# Designing a minibinder for epidermal growth factor receptor kinase substrate 8-like protein 3

Target sequence: APFPGLARALYEFRGRNPQELSVRMGDTLQVLDQRKKWWLVQDSQGEKGYVPSNILEPLGQGPPNLHPNSSPAEVTAWLKDKGFSRVTVRCLGVLTGHQLLQMSPEELRAVCPEEWRRVLFKLSSVRTSLGVRD

Starting binder: SEDELFEDFFLRVARRVVAADDAGESPAERREFFEEVFRRTFLLFLLLARRSSGGSAFDEESFARYERRWNRFVEEYIDRLLQ

The predicted pose of the binder on its target:
Amino acid sequence: APFPGLARALYEFRGRNPQELSVRMGDTLQVLDQRKKWWLVQDSQGEKGYVPSNILEPLGQGPPNLHPNSSPAEVTAWLKDKGFSRVTVRCLGVLTGHQLLQMSPEELRAVCPEEWRRVLFKLSSVRTSLGVRD
Amino acid sequence: SEDELFEDFFLRVARRVVAADDAGESPAERREFFEEVFRRTFLLFLLLARRSSGGSAFDEESFARYERRWNRFVEEYIDRLLQ
């Protein structure tokens, strides 16, 4: 099954409690949740736990997802995956997922006149899957 | 204030736009690309600012003032960012 993203441990980290995962330098981990200082990850054995974000390096990812908590970097990745032009990716990729998902058709048309219909279509699919009505 | 929002958003845009992969393009092509991106993201700034002010933030004079400020920032920052 595709994973939202992979990361590599840049340094060893020894977990200090049951919620933290011990990792070795170079381990590849599946990122399950990203908090400011701590990321929830899963190792190759299926064990889950929190690891400090500053020891992780993001690696190549599975298909990117878009949701309201997406960072601008994640929005950028989603736009690239959907095949939008460089201009559209760089313009809309400055937004968070929340900001992008709130754009109206008129606003999209003003910002990306060449591709706004395709952007709207892809956003509508995301809104439907999230249960967001607008 | 709106001025603080403007500067914060511009810096966010500059950091995001310049942190782009190298497309193998010439310096002139990169400059044109960044200029177009900055122009369009100014529209995004206006949309976001209007949304946070309840839709009443910008009369015609305020719009022109931010547009001139944005163009000045773009000129200054693109030269530095392409160094």

All structures and binding outcomes here are computed, and none has been measured experimentally.

## Candidate 1: R16Q, L44I and D59S

The R16Q/L44I/D59S variant is predicted to be a far better binder than the starting design. In the binder's first helix, R16 only packs against target V94, whereas Q16 also hydrogen-bonds to target T76, R90 and the G93 backbone. A neutral amide plausibly suits the neighborhood of positive R90 better than another arginine. In the second helix, I44 trades target M103 for V94, while loop position 59 makes no lasting contact. Although individual contributions cannot be separated, all three mutations enter the template, the best design so far, on which new candidates are built.

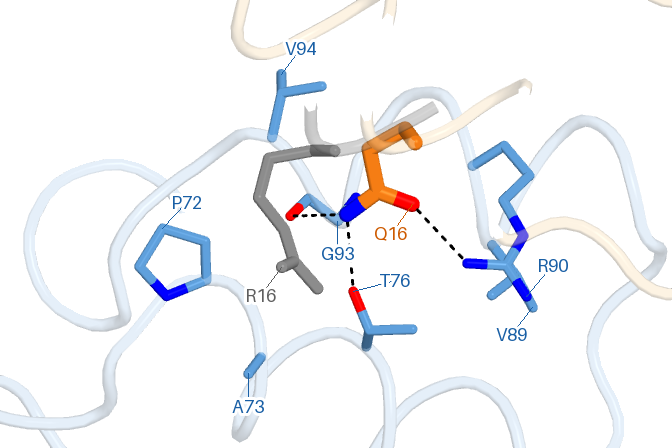
R16Q near target T76, R90, G93 and V94, with the old side chain gray, the new one orange and target residues blue. Only one of the repeated predictions is pictured each time, with dashes for its possible hydrogen bonds; the text follows the consensus of the predictions, so the two can differ.

## Candidate 2: A19G, F33L and L47R

Once A19G, F33L and L47R are introduced, the predicted interaction weakens sharply. The binder's F33, in the second helix, lies against target R86, V87 and R90, but the smaller leucine reaches only V87. G19 gives up a glancing contact with target R90. R47 adds a salt bridge to target E107, apparently too little to compensate.

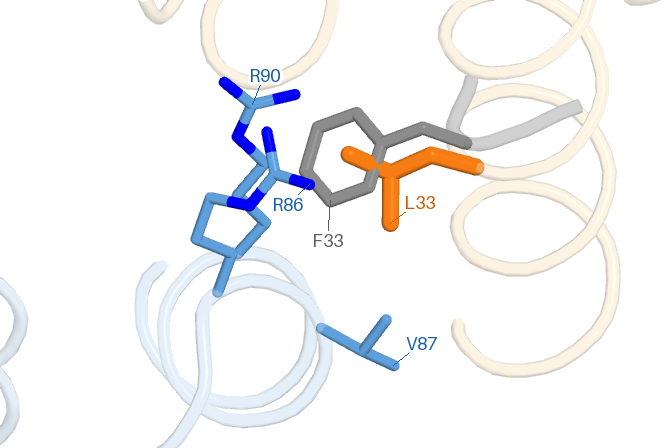
F33L beside target R86, V87 and R90.

## Candidate 3: R12Y, D21Y and R40Y

For the R12Y/D21Y/R40Y variant, predicted binding deteriorates greatly. The binder's R40, in the second helix, packs against target V87, C91 and V111, hydrogen-bonds to the V111 backbone and pairs with E114. Tyrosine offers packing but neither polar link. Y12 likewise loses a hydrogen bond to the target's V94 backbone, and loop residue Y21 leaves target R86.

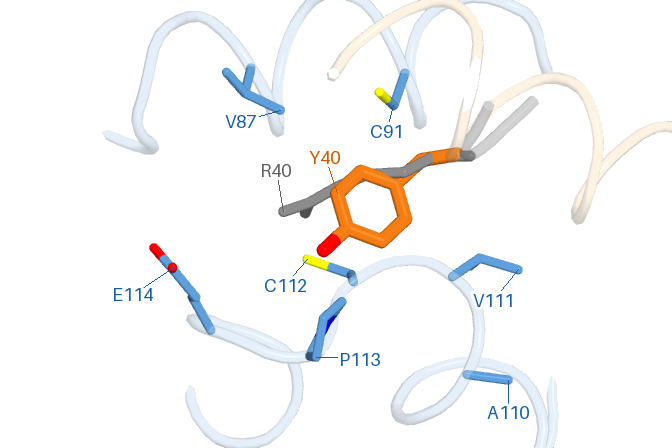
R40Y among target V87, C91, V111, P113 and E114.

## Candidate 4: V37I and L47I

The V37I/L47I variant is expected to keep roughly the template's affinity. Both second-helix positions remain aliphatic and retain their target partners, R90 and C91 for I37, and E107 for I47. Neither mutation is adopted.

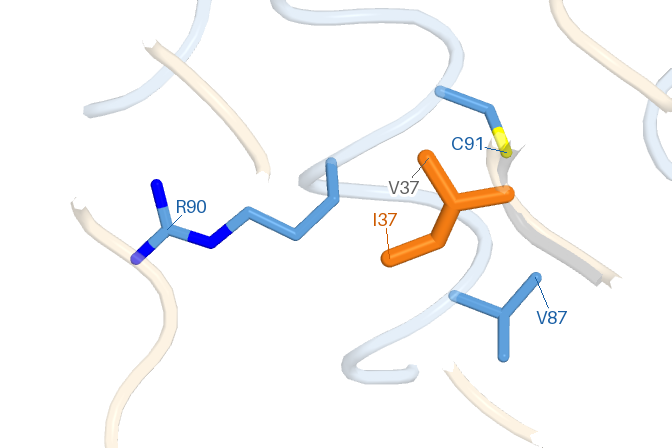
V37I beside target V87, R90 and C91.

## Candidate 5: D21W, T41V and R51E

When D21W, T41V and R51E are modeled, the complex is strongly destabilized. Charge reversal at binder position 51, in the second helix, removes the salt bridge to target E107, a plausible cause. In addition, V41 keeps target C91 but loses V94, and W21 merely grazes target R86, where D21 made a backbone hydrogen bond.

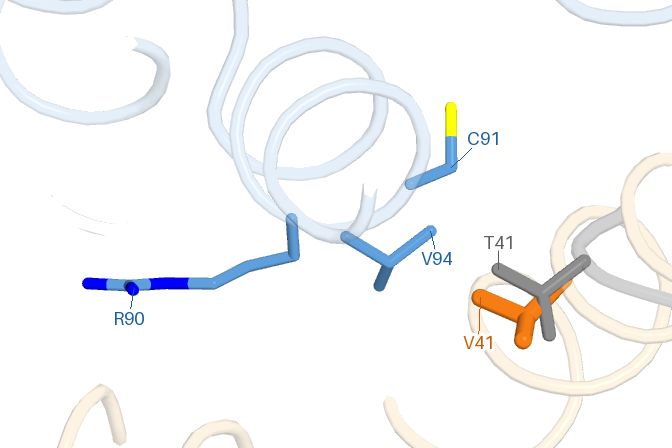
T41V near target R90, C91 and V94.

## Candidate 6: V13T and R51K

The V13T/R51K variant is predicted to be a better binder than the template. Lysine preserves the salt bridge to target E107 and hydrogen-bonds to the Q102 backbone, where arginine only packed against that residue. T13, like valine, just brushes target V94, but nearby binder residues gain contacts: F9 with target L95, and R12 with target Q99. Either mutation could be responsible, and both join the template.

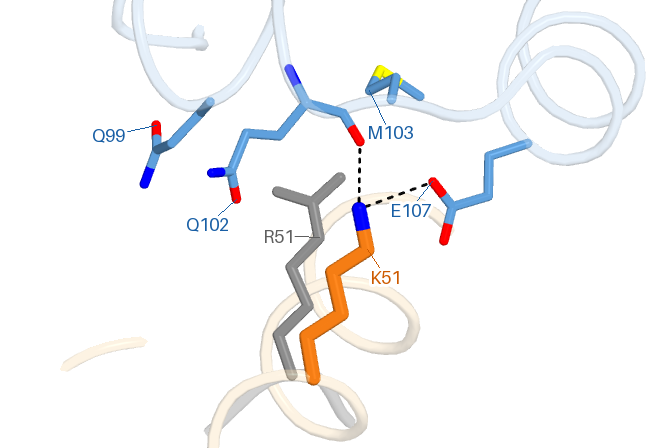
R51K near target Q99, Q102, M103 and E107.

## Candidate 7: E2N, E7A and V37I

Once E2N, E7A and V37I are introduced, the predicted interaction persists essentially unaltered. Binder positions 2 and 7 lie in the first helix, outside the interface. I37 adds target V87 to its R90 contact, while binder I44 loses target L95. The template is retained.

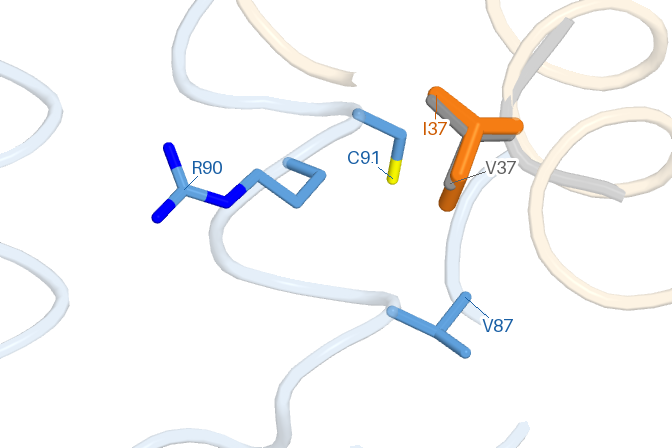
V37I next to target V87, R90 and C91.

## Candidate 8: R12F and E25Y

For the R12F/E25Y variant, predicted binding deteriorates markedly. F12 still packs against target P72 and V94, but its ring cannot supply arginine's hydrogen bonds to Q99 and the V94 backbone. In the binder's loop, Y25 replaces a salt bridge to target R86 with a hydrogen bond and packing. Binder Q16 also loses target T76, suggesting a wider disturbance.

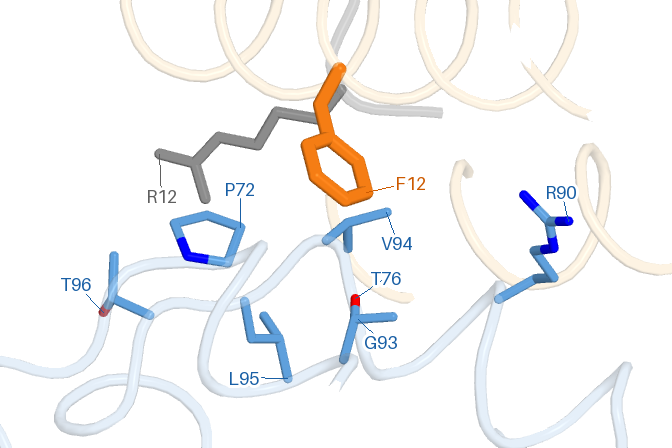
R12F near target P72, G93, V94 and L95.

## Candidate 9: E25I, V37A and L43F

The E25I/V37A/L43F variant is expected to lose much of its affinity. No reliable bound arrangement emerges, so explanations must rest on the template. There, isoleucine would remove the charge facing target R86, alanine would offer less surface to target R90, and phenylalanine might crowd target A110 and V111.

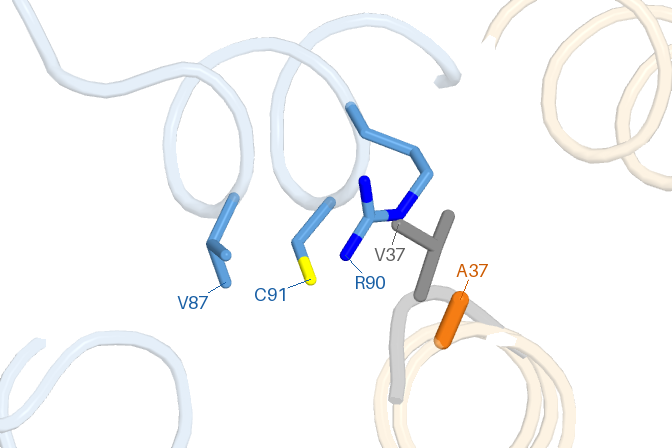
V37A with target V87, R90 and C91.

## Candidate 10: A23P and V37I

When A23P and V37I are modeled, the stability of the complex is largely unaffected. In the binder's loop, P23 loses alanine's contact with target R86, and the backbone hydrogen bond to R86 passes from D21 to A20. I37 again reaches target V87. The loop seems able to adjust, but neither mutation is kept.

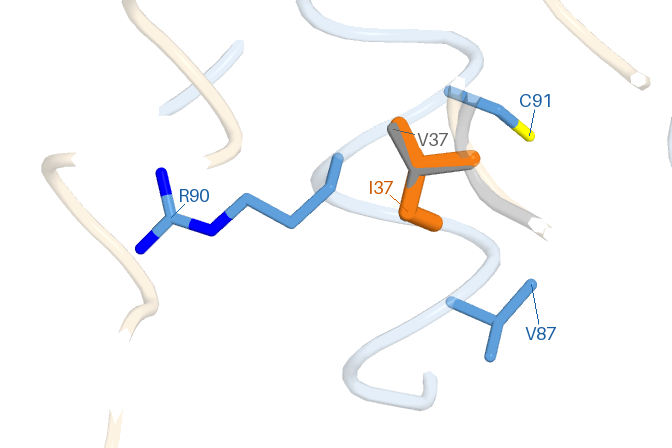
V37I near target V87, R90 and C91, with the old binder superimposed on the new pose.

## Candidate 11: V37I and L47I

The V37I/L47I variant, now built on the template containing T13 and K51, is predicted to bind about as well as that template. I37 adds target V87 and I47 adds target M103, so extra nonpolar contact need not bring a gain. The template stands.

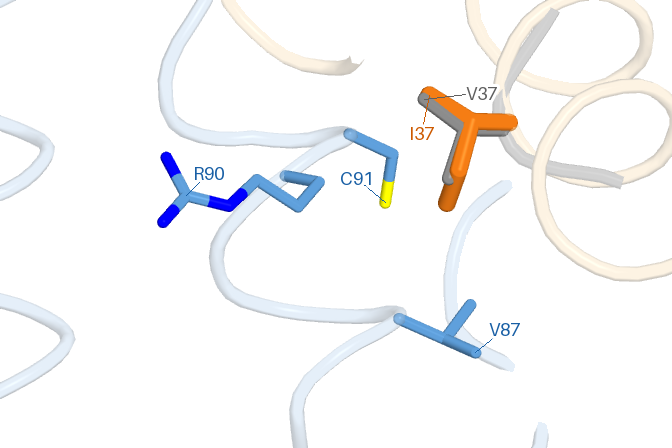
V37I alongside target V87, R90 and C91.

## Candidate 12: A23P, V37I and L47I

Once A23P, V37I and L47I are combined, the predicted interaction stays much the same. The binder's loop shifts its hydrogen bond as in candidate 10, and the isoleucines pack as in candidate 11. Pooling these tolerated mutations yields no advantage, and they are set aside.

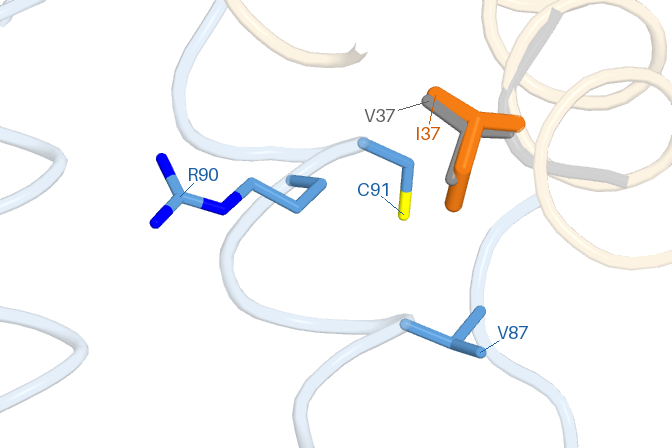
V37I facing target V87, R90 and C91.

## Candidate 13: A20I, R30K and V37K

For the A20I/R30K/V37K variant, predicted binding deteriorates severely, and the binder cannot be placed with confidence. Judging from the template, K37 would bring positive charge against target R90, which may be repulsive. I20 would add bulk near the same arginine, while K30 would preserve an existing like charge near target R86.

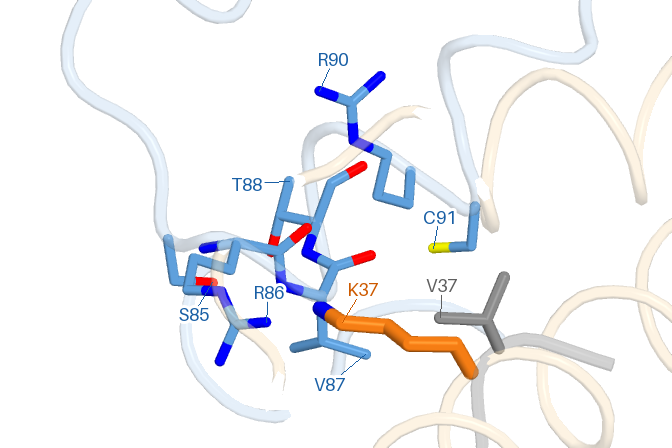
V37K near target R86, V87, R90 and C91, with the variant superimposed on the template's pose.

## Candidate 14: F9L and L43Q

The F9L/L43Q variant is expected to retain approximately the template's affinity. L9 keeps target V94 but loses L95, and Q43 gives up leucine's packing on target A110 and V111. These contacts appear dispensable, though the mutations are not carried forward.

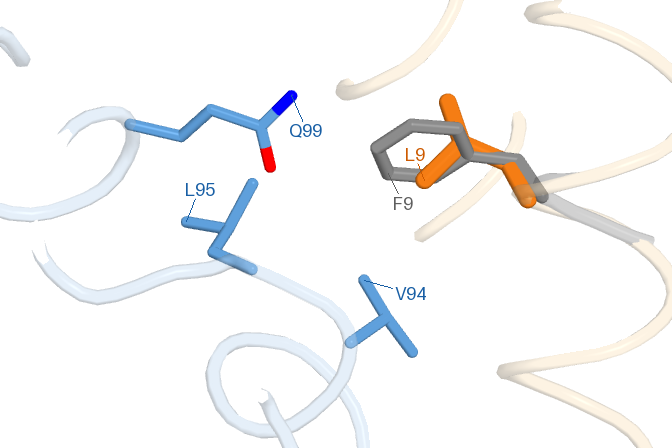
F9L near target V94, L95 and Q99.

## Candidate 15: F9N, R12K and R40Y

When F9N, R12K and R40Y are modeled, the complex is greatly destabilized. Neither N9 nor K12 holds a lasting target contact, which suggests that positive charge alone cannot replace arginine's reach and hydrogen bonding at position 12. Y40 again lacks the links to target E114 and the V111 backbone.

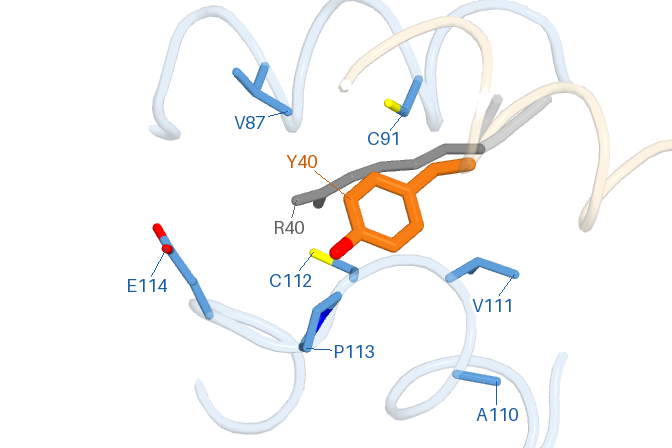
R40Y beside target C91, V111, P113 and E114.

## Candidate 16: E36I and R40F

The E36I/R40F variant is predicted to be a much worse binder than the template. In the second helix, I36 packs against target V87, which glutamate hardly reached. F40 rests on target C91, V111 and P113 but can form neither arginine's salt bridge nor its hydrogen bond. Added hydrophobic contact seems a poor substitute.

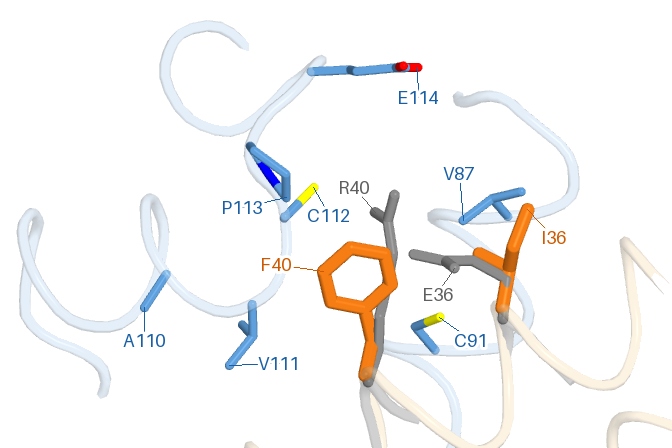
R40F and E36I near target V87, C91, V111, P113 and E114.

## Candidate 17: Q16E, R40H and I44V

Once Q16E, R40H and I44V are introduced, the predicted interaction weakens substantially. Glutamate might seem a natural partner for target R90, yet E16 only skims it and loses glutamine's hydrogen bonds. Unlike the amide, a carboxylate cannot donate to a backbone carbonyl. The shorter H40 loses target V111 and E114, whereas V44 retains target L95 and V111.

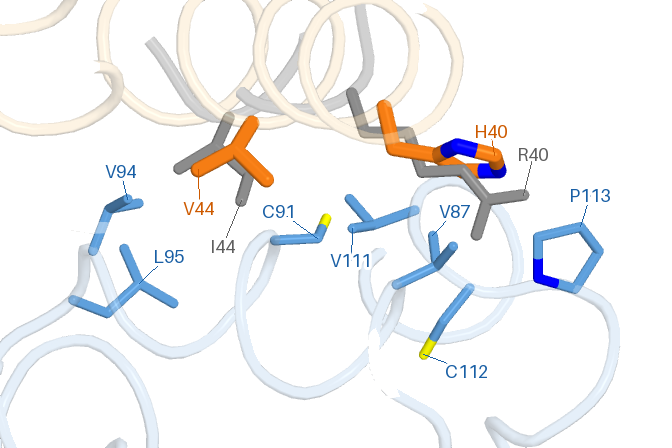
R40H and I44V among target V87, C91, L95 and V111.

## Candidate 18: R12L, F33Q and T41S

For the R12L/F33Q/T41S variant, predicted binding falls steeply. L12 keeps only its packing on target V94. Q33 hydrogen-bonds to target R90 but sacrifices the ring's broad contact, and S41, lacking threonine's methyl group, scarcely meets target C91 and V94. Any of these losses could contribute.

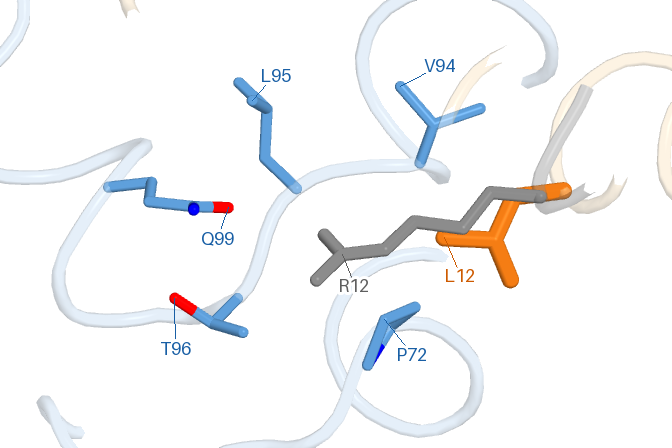
R12L near target P72, V94 and Q99.

## Candidate 19: F33Y and R40M

The F33Y/R40M variant is expected to lose a great deal of affinity. Methionine preserves arginine's packing on target V87, C91 and V111 and adds C112, but makes no polar links. Y33 loses target R90, as does the hydrogen bond from binder Q16, so position 40 may not be the only cause.

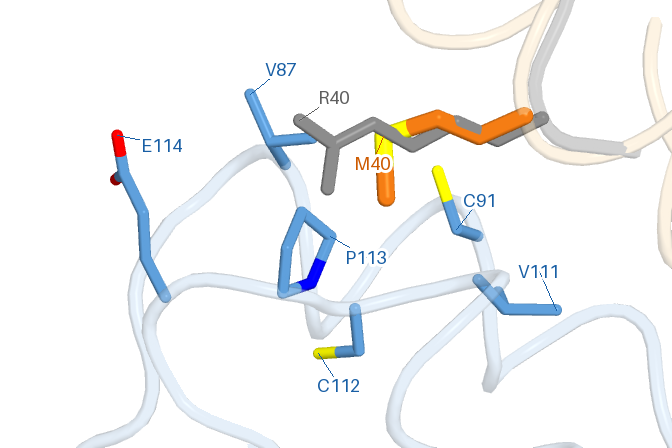
R40M among target V87, C91, V111, C112 and E114.

## The resulting design

Candidate 6 is the best design overall. It carries V13T, R16Q, L44I, R51K and D59S, and is predicted to bind far better than the starting design, with a confidently modeled interface.

Final binder: SEDELFEDFFLRTARQVVAADDAGESPAERREFFEEVFRRTFLIFLLLARKSSGGSAFSEESFARYERRWNRFVEEYIDRLLQ

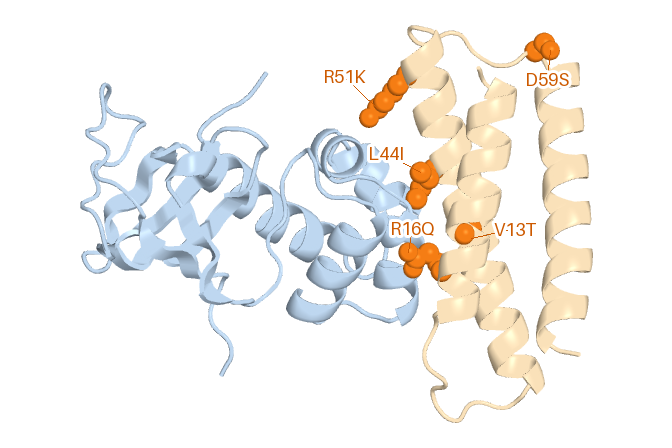
The final complex, with the target pale blue, the binder pale orange and side chains that differ from the start shown as orange spheres.

## What this target wants from a binder

The predictions favor nonpolar packing along target V87, C91, V94, L95 and V111, bordered by well-placed polar groups. Because mutations always come in groups, each positional preference is an inference.

On the binder's first helix, the favored residues are arginine at 12, bonding to target Q99 and the V94 backbone, and glutamine at 16, bonding to target T76, G93 and R90. In the loop, glutamate at 25 complements target R86.

On the second helix, the predictions favor phenylalanine at 33 against target R86, V87 and R90, with valine or isoleucine at 37, threonine at 41 and isoleucine at 44. Position 40 calls for arginine, which combines packing with links to target V111 and E114. Position 51 suits a positive residue facing target E107, with lysine in the best design.

Binder positions 2, 7, 9, 23, 43 and 47 tolerate some substitutions without a predicted gain. The predictions argue against replacing R12, F33 or R40, placing bulky aromatics at 21, or putting like charges opposite target R90 and E107. Above all, they favor keeping the salt bridges and hydrogen bonds over exchanging them for more hydrophobic contact.